Engineer: The target is a Tc1-like transposase DDE domain-containing protein from Cyanophyceae: MQKQRVEFWQLVQGILAKDLIFIDESGVNLSMVRLFARSPKGQRAYGTRPQKRGKNVSLISAIGLKGLMATVSLLGTIDGLTFEAFVARKLVPKLWAGACVIMDNCSIHKAKEIEAMIQTAGARLIYLPPYSPDFSPIENCWSKIKNLLRSMAARSYPDLATAIENAFAQVSVEDLRGWFTHCCYCTSVD

The starting nanobody, numbered sequentially along its chain, is: EVQLVESGGGVVQPGGSLRLSCAASGFTFSLSAMSWVRQAPGKGPEWVSSIGGYGGNTLYADSVKGRFTISRDNSKNTLYLQMNSLRPEDTALYYCARDDEFIFDAGFDVSSQGTLVTVSS

Co-folded model of the target and the binder:
Amino acid sequence: MQKQRVEFWQLVQGILAKDLIFIDESGVNLSMVRLFARSPKGQRAYGTRPQKRGKNVSLISAIGLKGLMATVSLLGTIDGLTFEAFVARKLVPKLWAGACVIMDNCSIHKAKEIEAMIQTAGARLIYLPPYSPDFSPIENCWSKIKNLLRSMAARSYPDLATAIENAFAQVSVEDLRGWFTHCCYCTSVD
Amino acid sequence: EVQLVESGGGVVQPGGSLRLSCAASGFTFSLSAMSWVRQAPGKGPEWVSSIGGYGGNTLYADSVKGRFTISRDNSKNTLYLQMNSLRPEDTALYYCARDDEFIFDAGFDVSSQGTLVTVSS
Repeated sequence: MQKQRVEFWQLVQGILAKDLIFIDESGVNLSMVRLFARSPKGQRAYGTRPQKRGKNVSLISAIGLKGLMATVSLLGTIDGLTFEAFVARKLVPKLWAGACVIMDNCSIHKAKEIEAMIQTAGARLIYLPPYSPDFSPIENCWSKIKNLLRSMAARSYPDLATAIENAFAQVSVEDLRGWFTHCCYCTSVD
Repeated sequence: EVQLVESGGGVVQPGGSLRLSCAASGFTFSLSAMSWVRQAPGKGPEWVSSIGGYGGNTLYADSVKGRFTISRDNSKNTLYLQMNSLRPEDTALYYCARDDEFIFDAGFDVSSQGTLVTVSS
């Protein structure tokens, strides 16, 4: 555990903070927001993959020091195919040669296709060591987003997708720099 | 225009095999996850299998695992379903669909018309 944390820092210490990109998923608890029932009436859950069933809302986001790079929200859970689609369609078009994509080491992130897609853009993939949320600025982002959504739900919000967009619009470059600095990727001097 | 055109359905005895094909046009096929869905007479749609755009990441309904194989050839813009050890309960209209992973509350945004597979003695 401690060895893997040291190895991670050795991998990233030669990478400029501006080239680090953090990706993560998060769920939105239904008790935190009021939701519209928008599932197709005639299609119930049987016509889609099981992970698209239910009314839990999931978020995928990618952040860098200079901004929020990509975000999607969807009804249901995130499976490996949804994550692959996010990487292929939302992340890769925004990567650059020398970018370093960082994510936790869960099973849906480990498919060979994920690393191959990132490498086609000239970027590299590094997995976070286990039990290391303190290394990930995106955890701070999730905290801000969830607090904003809880406030909006208390006000009877009519469209959850719009609420999520509005919450992400409140993520500033100053926030991102603070979060990267807190996780020791850059200095507090600016 | 986005089009999905499937073929390969027919009548087969239990234990037999069929291979379905789905030709795609009008979009970047390699960027989209694709699915096979079936609908038996008098029932709602049932998801069968999905495959990611790269072709290595596959999922199957429990009812077809070990018997059906989904695949794709991105150079030919074609999706396949190899169906082995067919059973009478596999009788259905089979259609292919493009997964729309990012429509907030929907799963598929384009589907084919369907090809009938009948498994009977």

Analyst: All structures and binding effects here are model predictions, so experiments might show something different.

Engineer: Is binding lost on changing the binder's aspartate 100 to tryptophan?

Analyst: Yes, predicted binding declines sharply. Asp100 only grazes the target's Lys52, and with tryptophan no reliable bound arrangement emerges. The large ring may not fit. The starting design remains the reference.

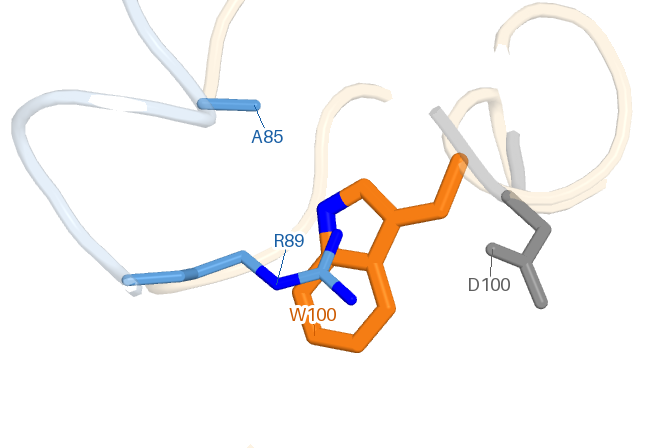
Aspartate 100 to tryptophan is overlaid on the reference pose, with the old side chain gray, the new one orange, and target Ala85 and Arg89 blue. These views use one predicted model apiece and draw its polar contacts as dashes; the description keeps to bonds found in a majority of the models.

Engineer: Predict how aspartate 99 to tryptophan, with aspartate 100 to tyrosine, affects complex formation.

Analyst: It is predicted to be strongly disfavoured, with no dependable placement of the binder. The mutant gives up Asp99's salt bridge to target Arg49 and adds two bulky rings, so either substitution could be responsible.

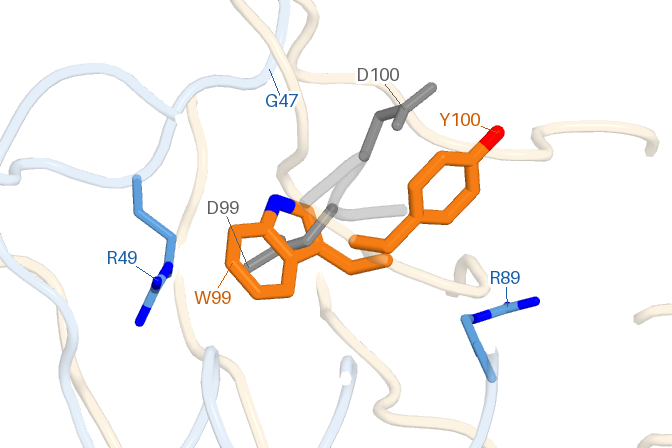
Aspartate 99 to tryptophan and aspartate 100 to tyrosine appear with target Gly47, Arg49 and Arg89.

Engineer: With aspartate 100 to asparagine, would the complex be more or less stable?

Analyst: More stable, as modelled, and this mutant becomes the reference. Where aspartate only brushed target Lys52, Asn100 forms a backbone hydrogen bond with it. Elsewhere, binder Leu31, Tyr95 and Phe104 gain contacts with target Arg89, Tyr46 and Tyr157 respectively, though some other packing is lost. Removing the charge while keeping the size may let the loop settle better.

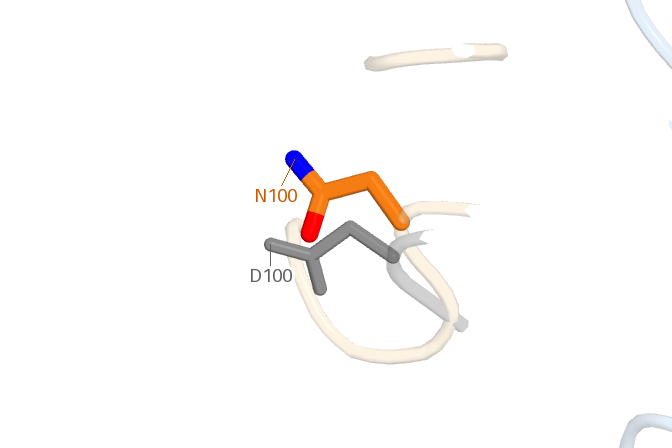
Aspartate 100 to asparagine is shown with no target residue near enough to draw.

Engineer: Is binding lost with phenylalanine 104 to leucine?

Analyst: Yes, computed binding falls steeply. Phe104 rests on a largely hydrophobic target patch of Val57, Ser73, Leu74, Tyr157 and Ala161, and pairs backbones with target Leu75. Leucine reaches target Leu160 but loses Tyr157, Ala161 and that backbone hydrogen bond, which probably loosens the loop.

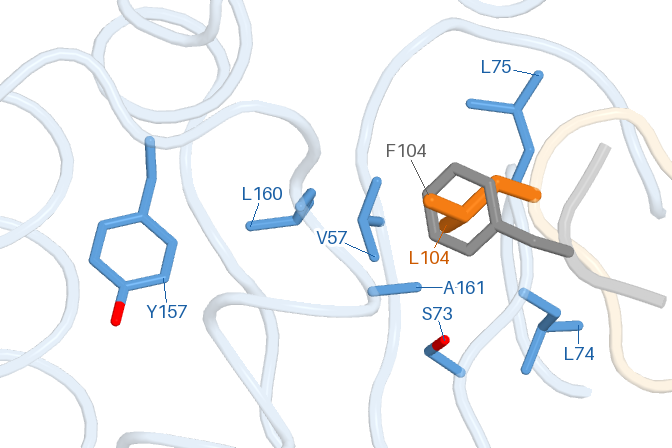
Phenylalanine 104 to leucine appears among target Val57, Leu74, Leu75, Tyr157 and Leu160.

Engineer: What do leucine 31 to threonine and phenylalanine 104 to leucine together do to complex formation?

Analyst: It is predicted to be heavily disfavoured, and no convincing complex appears. Leu31 lay against target Arg89, so two packing sites are altered at once. Leucine 104 is already costly alone, leaving threonine's share unclear.

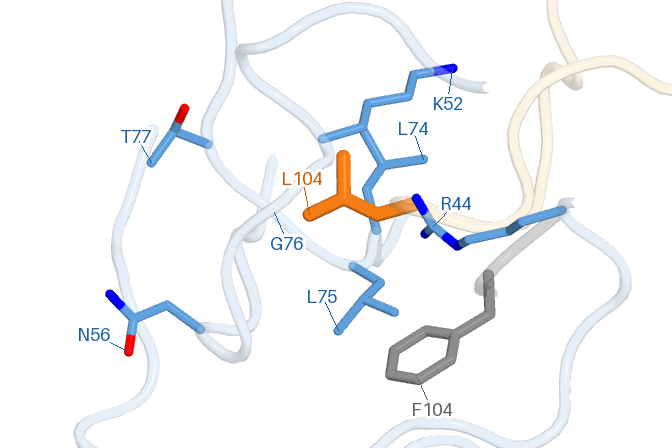
Phenylalanine 104 to leucine is overlaid on the reference pose, near target Arg44, Lys52, Leu74 and Leu75.

Engineer: Would asparagine 57 to tyrosine, with alanine 106 to serine, make the complex more or less stable?

Analyst: Much less stable in the prediction, with no trustworthy binding position. Asn57 hydrogen-bonds to the backbone of target Gly80 and lies against Leu81, while Ala106 only skims target Gln43, Arg44 and Lys52. Tyrosine may be too long to keep asparagine's bond, but the two effects aren't separated.

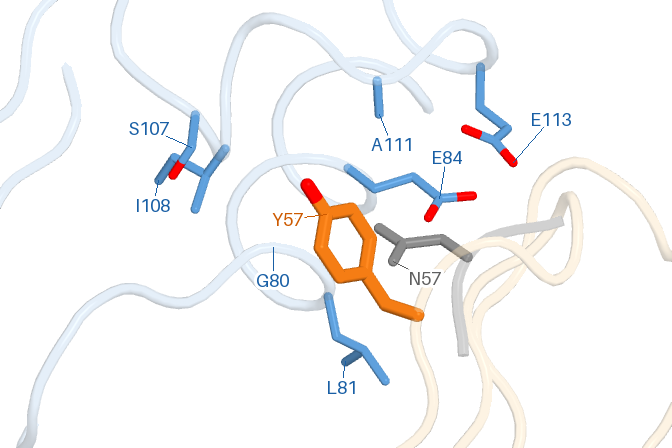
Asparagine 57 to tyrosine appears with target Gly80, Leu81, Glu84 and Glu113.

Engineer: Is binding lost with alanine 33 to methionine plus leucine 59 to asparagine?

Analyst: Yes, predicted binding drops greatly, and the binder's placement becomes uncertain. Ala33 hardly reaches target Arg49, while Leu59 covers target Leu81. Methionine might crowd the arginine, or polar asparagine might suit the leucine poorly.

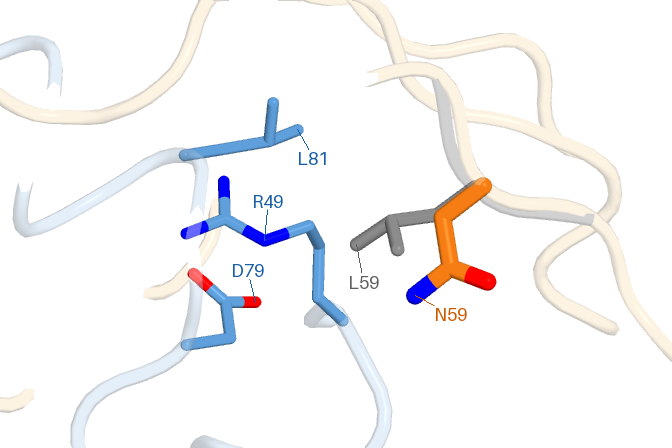
Leucine 59 to asparagine is overlaid on the reference pose beside target Arg49, Asp79 and Leu81.

Engineer: Predict the effect of glycine 52 to tryptophan with asparagine 57 to tyrosine.

Analyst: Complex formation is predicted to be strongly disfavoured, without a reliable pose. Gly52 sits lightly against target Leu81 and Glu84, near Asn57's bond to target Gly80. Two aromatic rings plausibly overfill this corner.

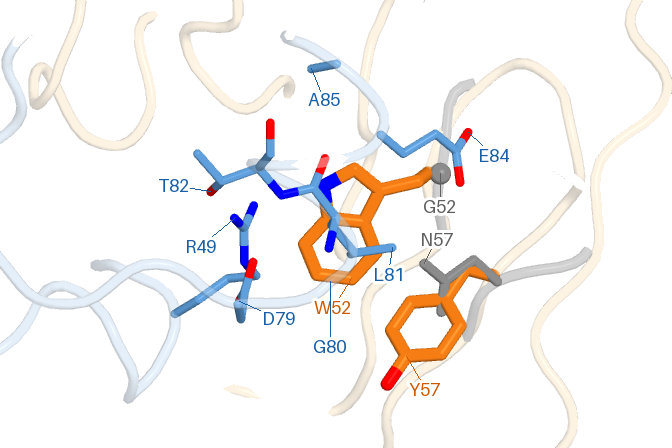
Glycine 52 to tryptophan and asparagine 57 to tyrosine are overlaid on the reference pose near target Gly80, Leu81 and Glu84.

Engineer: If phenylalanine 104 to leucine and glycine 107 to arginine went in, would the complex be more or less stable?

Analyst: Far less stable, as computed. Arg107 turns glycine's glancing contacts into a hydrogen bond with target Gln43 and packing against Thr48. Leu104 keeps the backbone bond to target Leu75 but leaves Val57, Leu74 and Tyr157, and binder Glu101 loses its bonds to target Lys52 and Thr82. The gains apparently don't cover those losses.

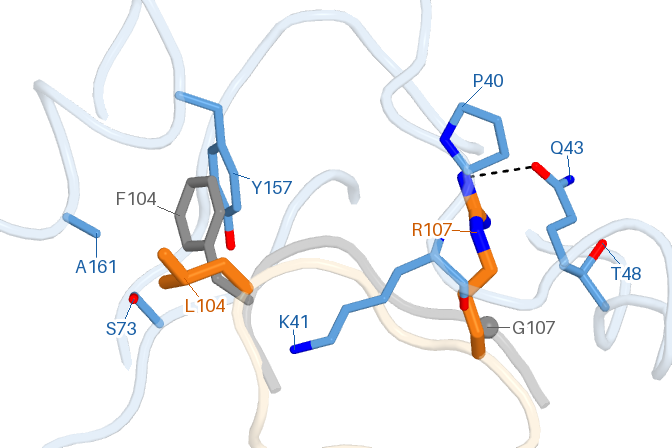
Phenylalanine 104 to leucine and glycine 107 to arginine appear with target Gln43, Thr48, Ser73 and Ala161.

Engineer: Is binding lost with phenylalanine 104 to glycine?

Analyst: Yes, modelled binding declines severely. Without a side chain, position 104 has no lasting hold on the hydrophobic patch, and the binder shifts. Its Ile103 moves onto target Val57, seemingly a poor replacement for the ring.

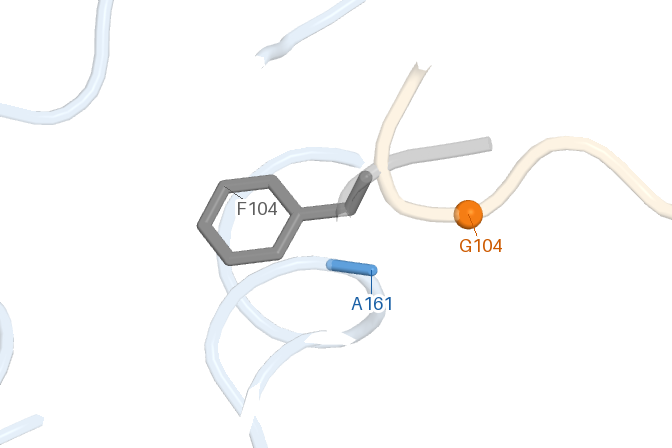
Phenylalanine 104 to glycine appears near target Ala161, with the old binder overlaid on the new pose.

Engineer: What does aspartate 105 to serine do to complex formation?

Analyst: It is predicted to be greatly disfavoured. Asp105 makes a backbone hydrogen bond to target Arg44 and touches Leu75, whereas serine rests against target Gln43. Binder Glu101 also loses its salt bridges to target Arg49 and Lys52 and its hydrogen bond to Thr82, suggesting that Asp105 helps position the loop.

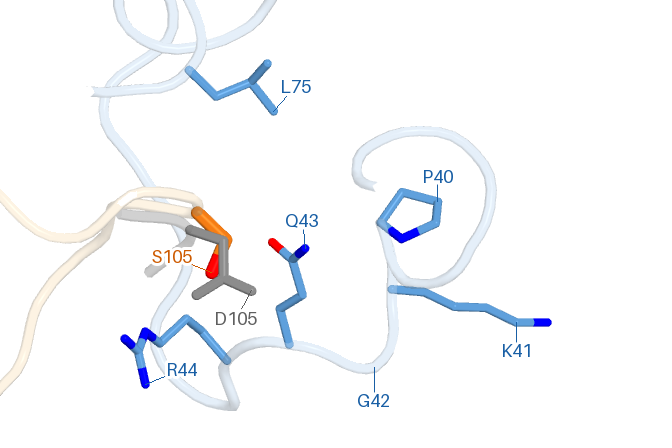
Aspartate 105 to serine appears with target Gln43, Arg44 and Leu75.

Engineer: Would serine 50 to aspartate leave the complex more or less stable?

Analyst: Much less stable by prediction, with no credible bound arrangement. Ser50 sits against target Arg49, so an acid looks attractive. But binder Asp99 and Glu101 already pair with that arginine, and another negative charge may repel them or be costly to bury.

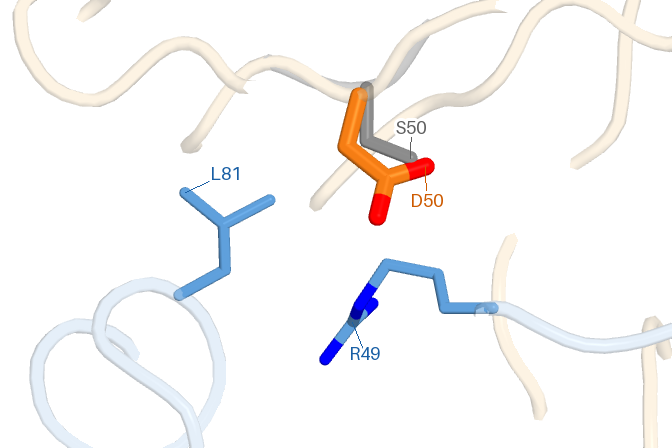
Serine 50 to aspartate is overlaid on the reference pose beside target Arg49 and Leu81.

Engineer: Is binding lost with asparagine 57 to serine?

Analyst: Yes, predicted binding declines, though less drastically. Serine hydrogen-bonds to target Glu84 but gives up asparagine's contacts with Gly80 and Leu81, perhaps because it is too short.

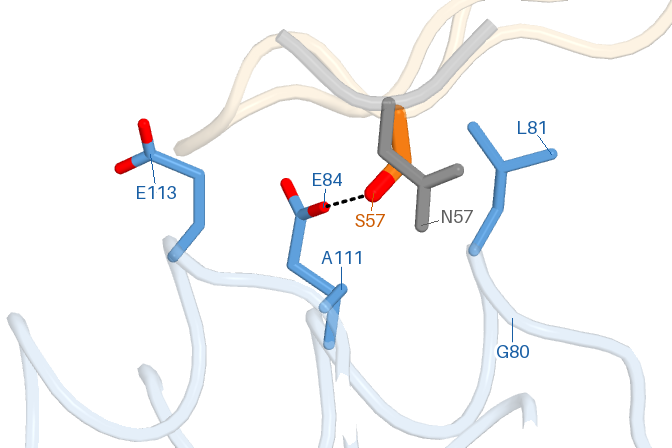
Asparagine 57 to serine appears with target Gly80, Leu81 and Glu84.

Engineer: Predict the outcome of isoleucine 103 to serine with phenylalanine 104 to leucine.

Analyst: Complex formation is predicted to be favoured, and both substitutions join Asn100 in the reference. Ile103 had no persistent contact, but Ser103 takes over the backbone pairing with target Leu75. Leu104 covers phenylalanine's whole patch plus target Leu160. Since leucine alone fares badly, serine probably lets the loop seat it differently. Serine's effect alone is unknown.

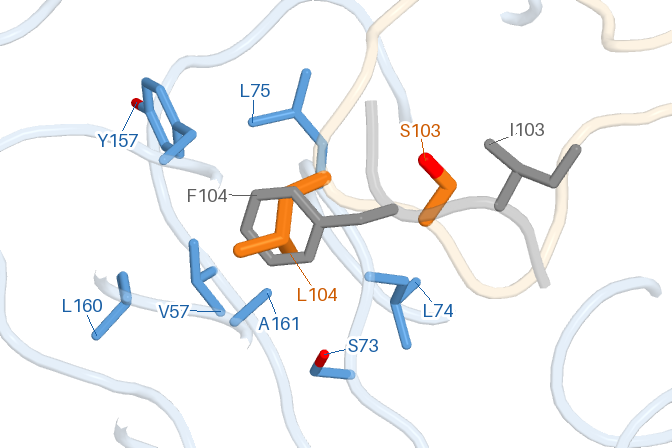
Isoleucine 103 to serine and phenylalanine 104 to leucine appear with target Val57, Leu75, Tyr157 and Leu160.

Engineer: With serine 32 to tyrosine, would the complex be more or less stable?

Analyst: More stable, as modelled, so it is carried forward. Ser32 makes no consistent contact, while tyrosine reaches target Arg89. Aromatic rings often lie well against arginine's long side chain and flat tip, which may explain the gain.

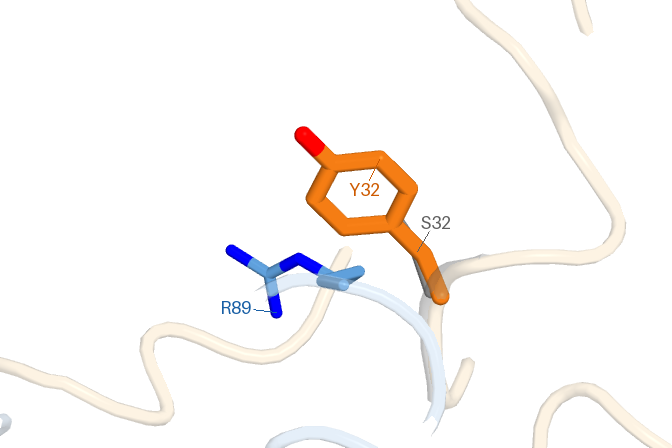
Serine 32 to tyrosine appears beside target Arg89.

Engineer: Which design ranks highest overall?

Analyst: The one carrying Tyr32, Asn100, Ser103 and Leu104, which has a confidently modelled interface and is predicted to bind far better than the start: EVQLVESGGGVVQPGGSLRLSCAASGFTFSLYAMSWVRQAPGKGPEWVSSIGGYGGNTLYADSVKGRFTISRDNSKNTLYLQMNSLRPEDTALYYCARDNEFSLDAGFDVSSQGTLVTVSS

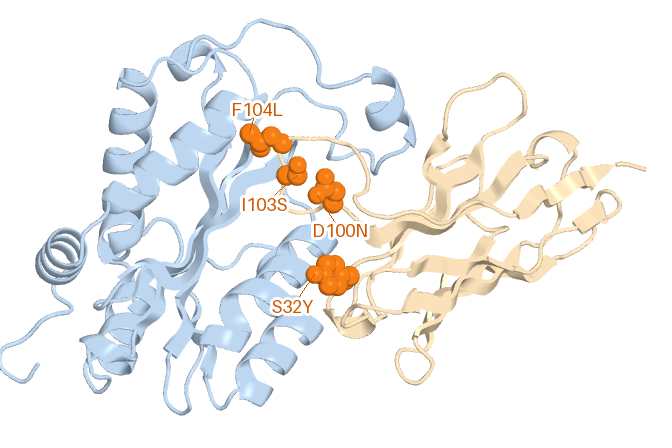
The whole final complex shows the target pale blue, the binder pale orange, and side chains differing from the start as orange spheres.

Engineer: What does this target want from a binder?

Analyst: The predictions favour an interface built around binder residues 99 to 104. Acidic Asp99 and Glu101 pair with target Arg49, with compact, neutral Asn100 between them. Aromatic Phe102 lies against target Val72, Phe86 and Arg89. Ser103 pairs backbones with target Ser73 and Leu75, while hydrophobic Leu104 fills the patch around target Val57 and Tyr157. Around that core, they favour Tyr32 against target Arg89, and keeping Asn57 and Leu59 by target Leu81, a small neutral Ser50, and Asp105.

They disfavour glycine at 104, leucine there without Ser103, aspartate at 50, serine at 57 or 105, and tryptophan at 100. Bulky residues at 33, 52, 57, 99 and 107 also look risky, though that evidence comes only from paired substitutions.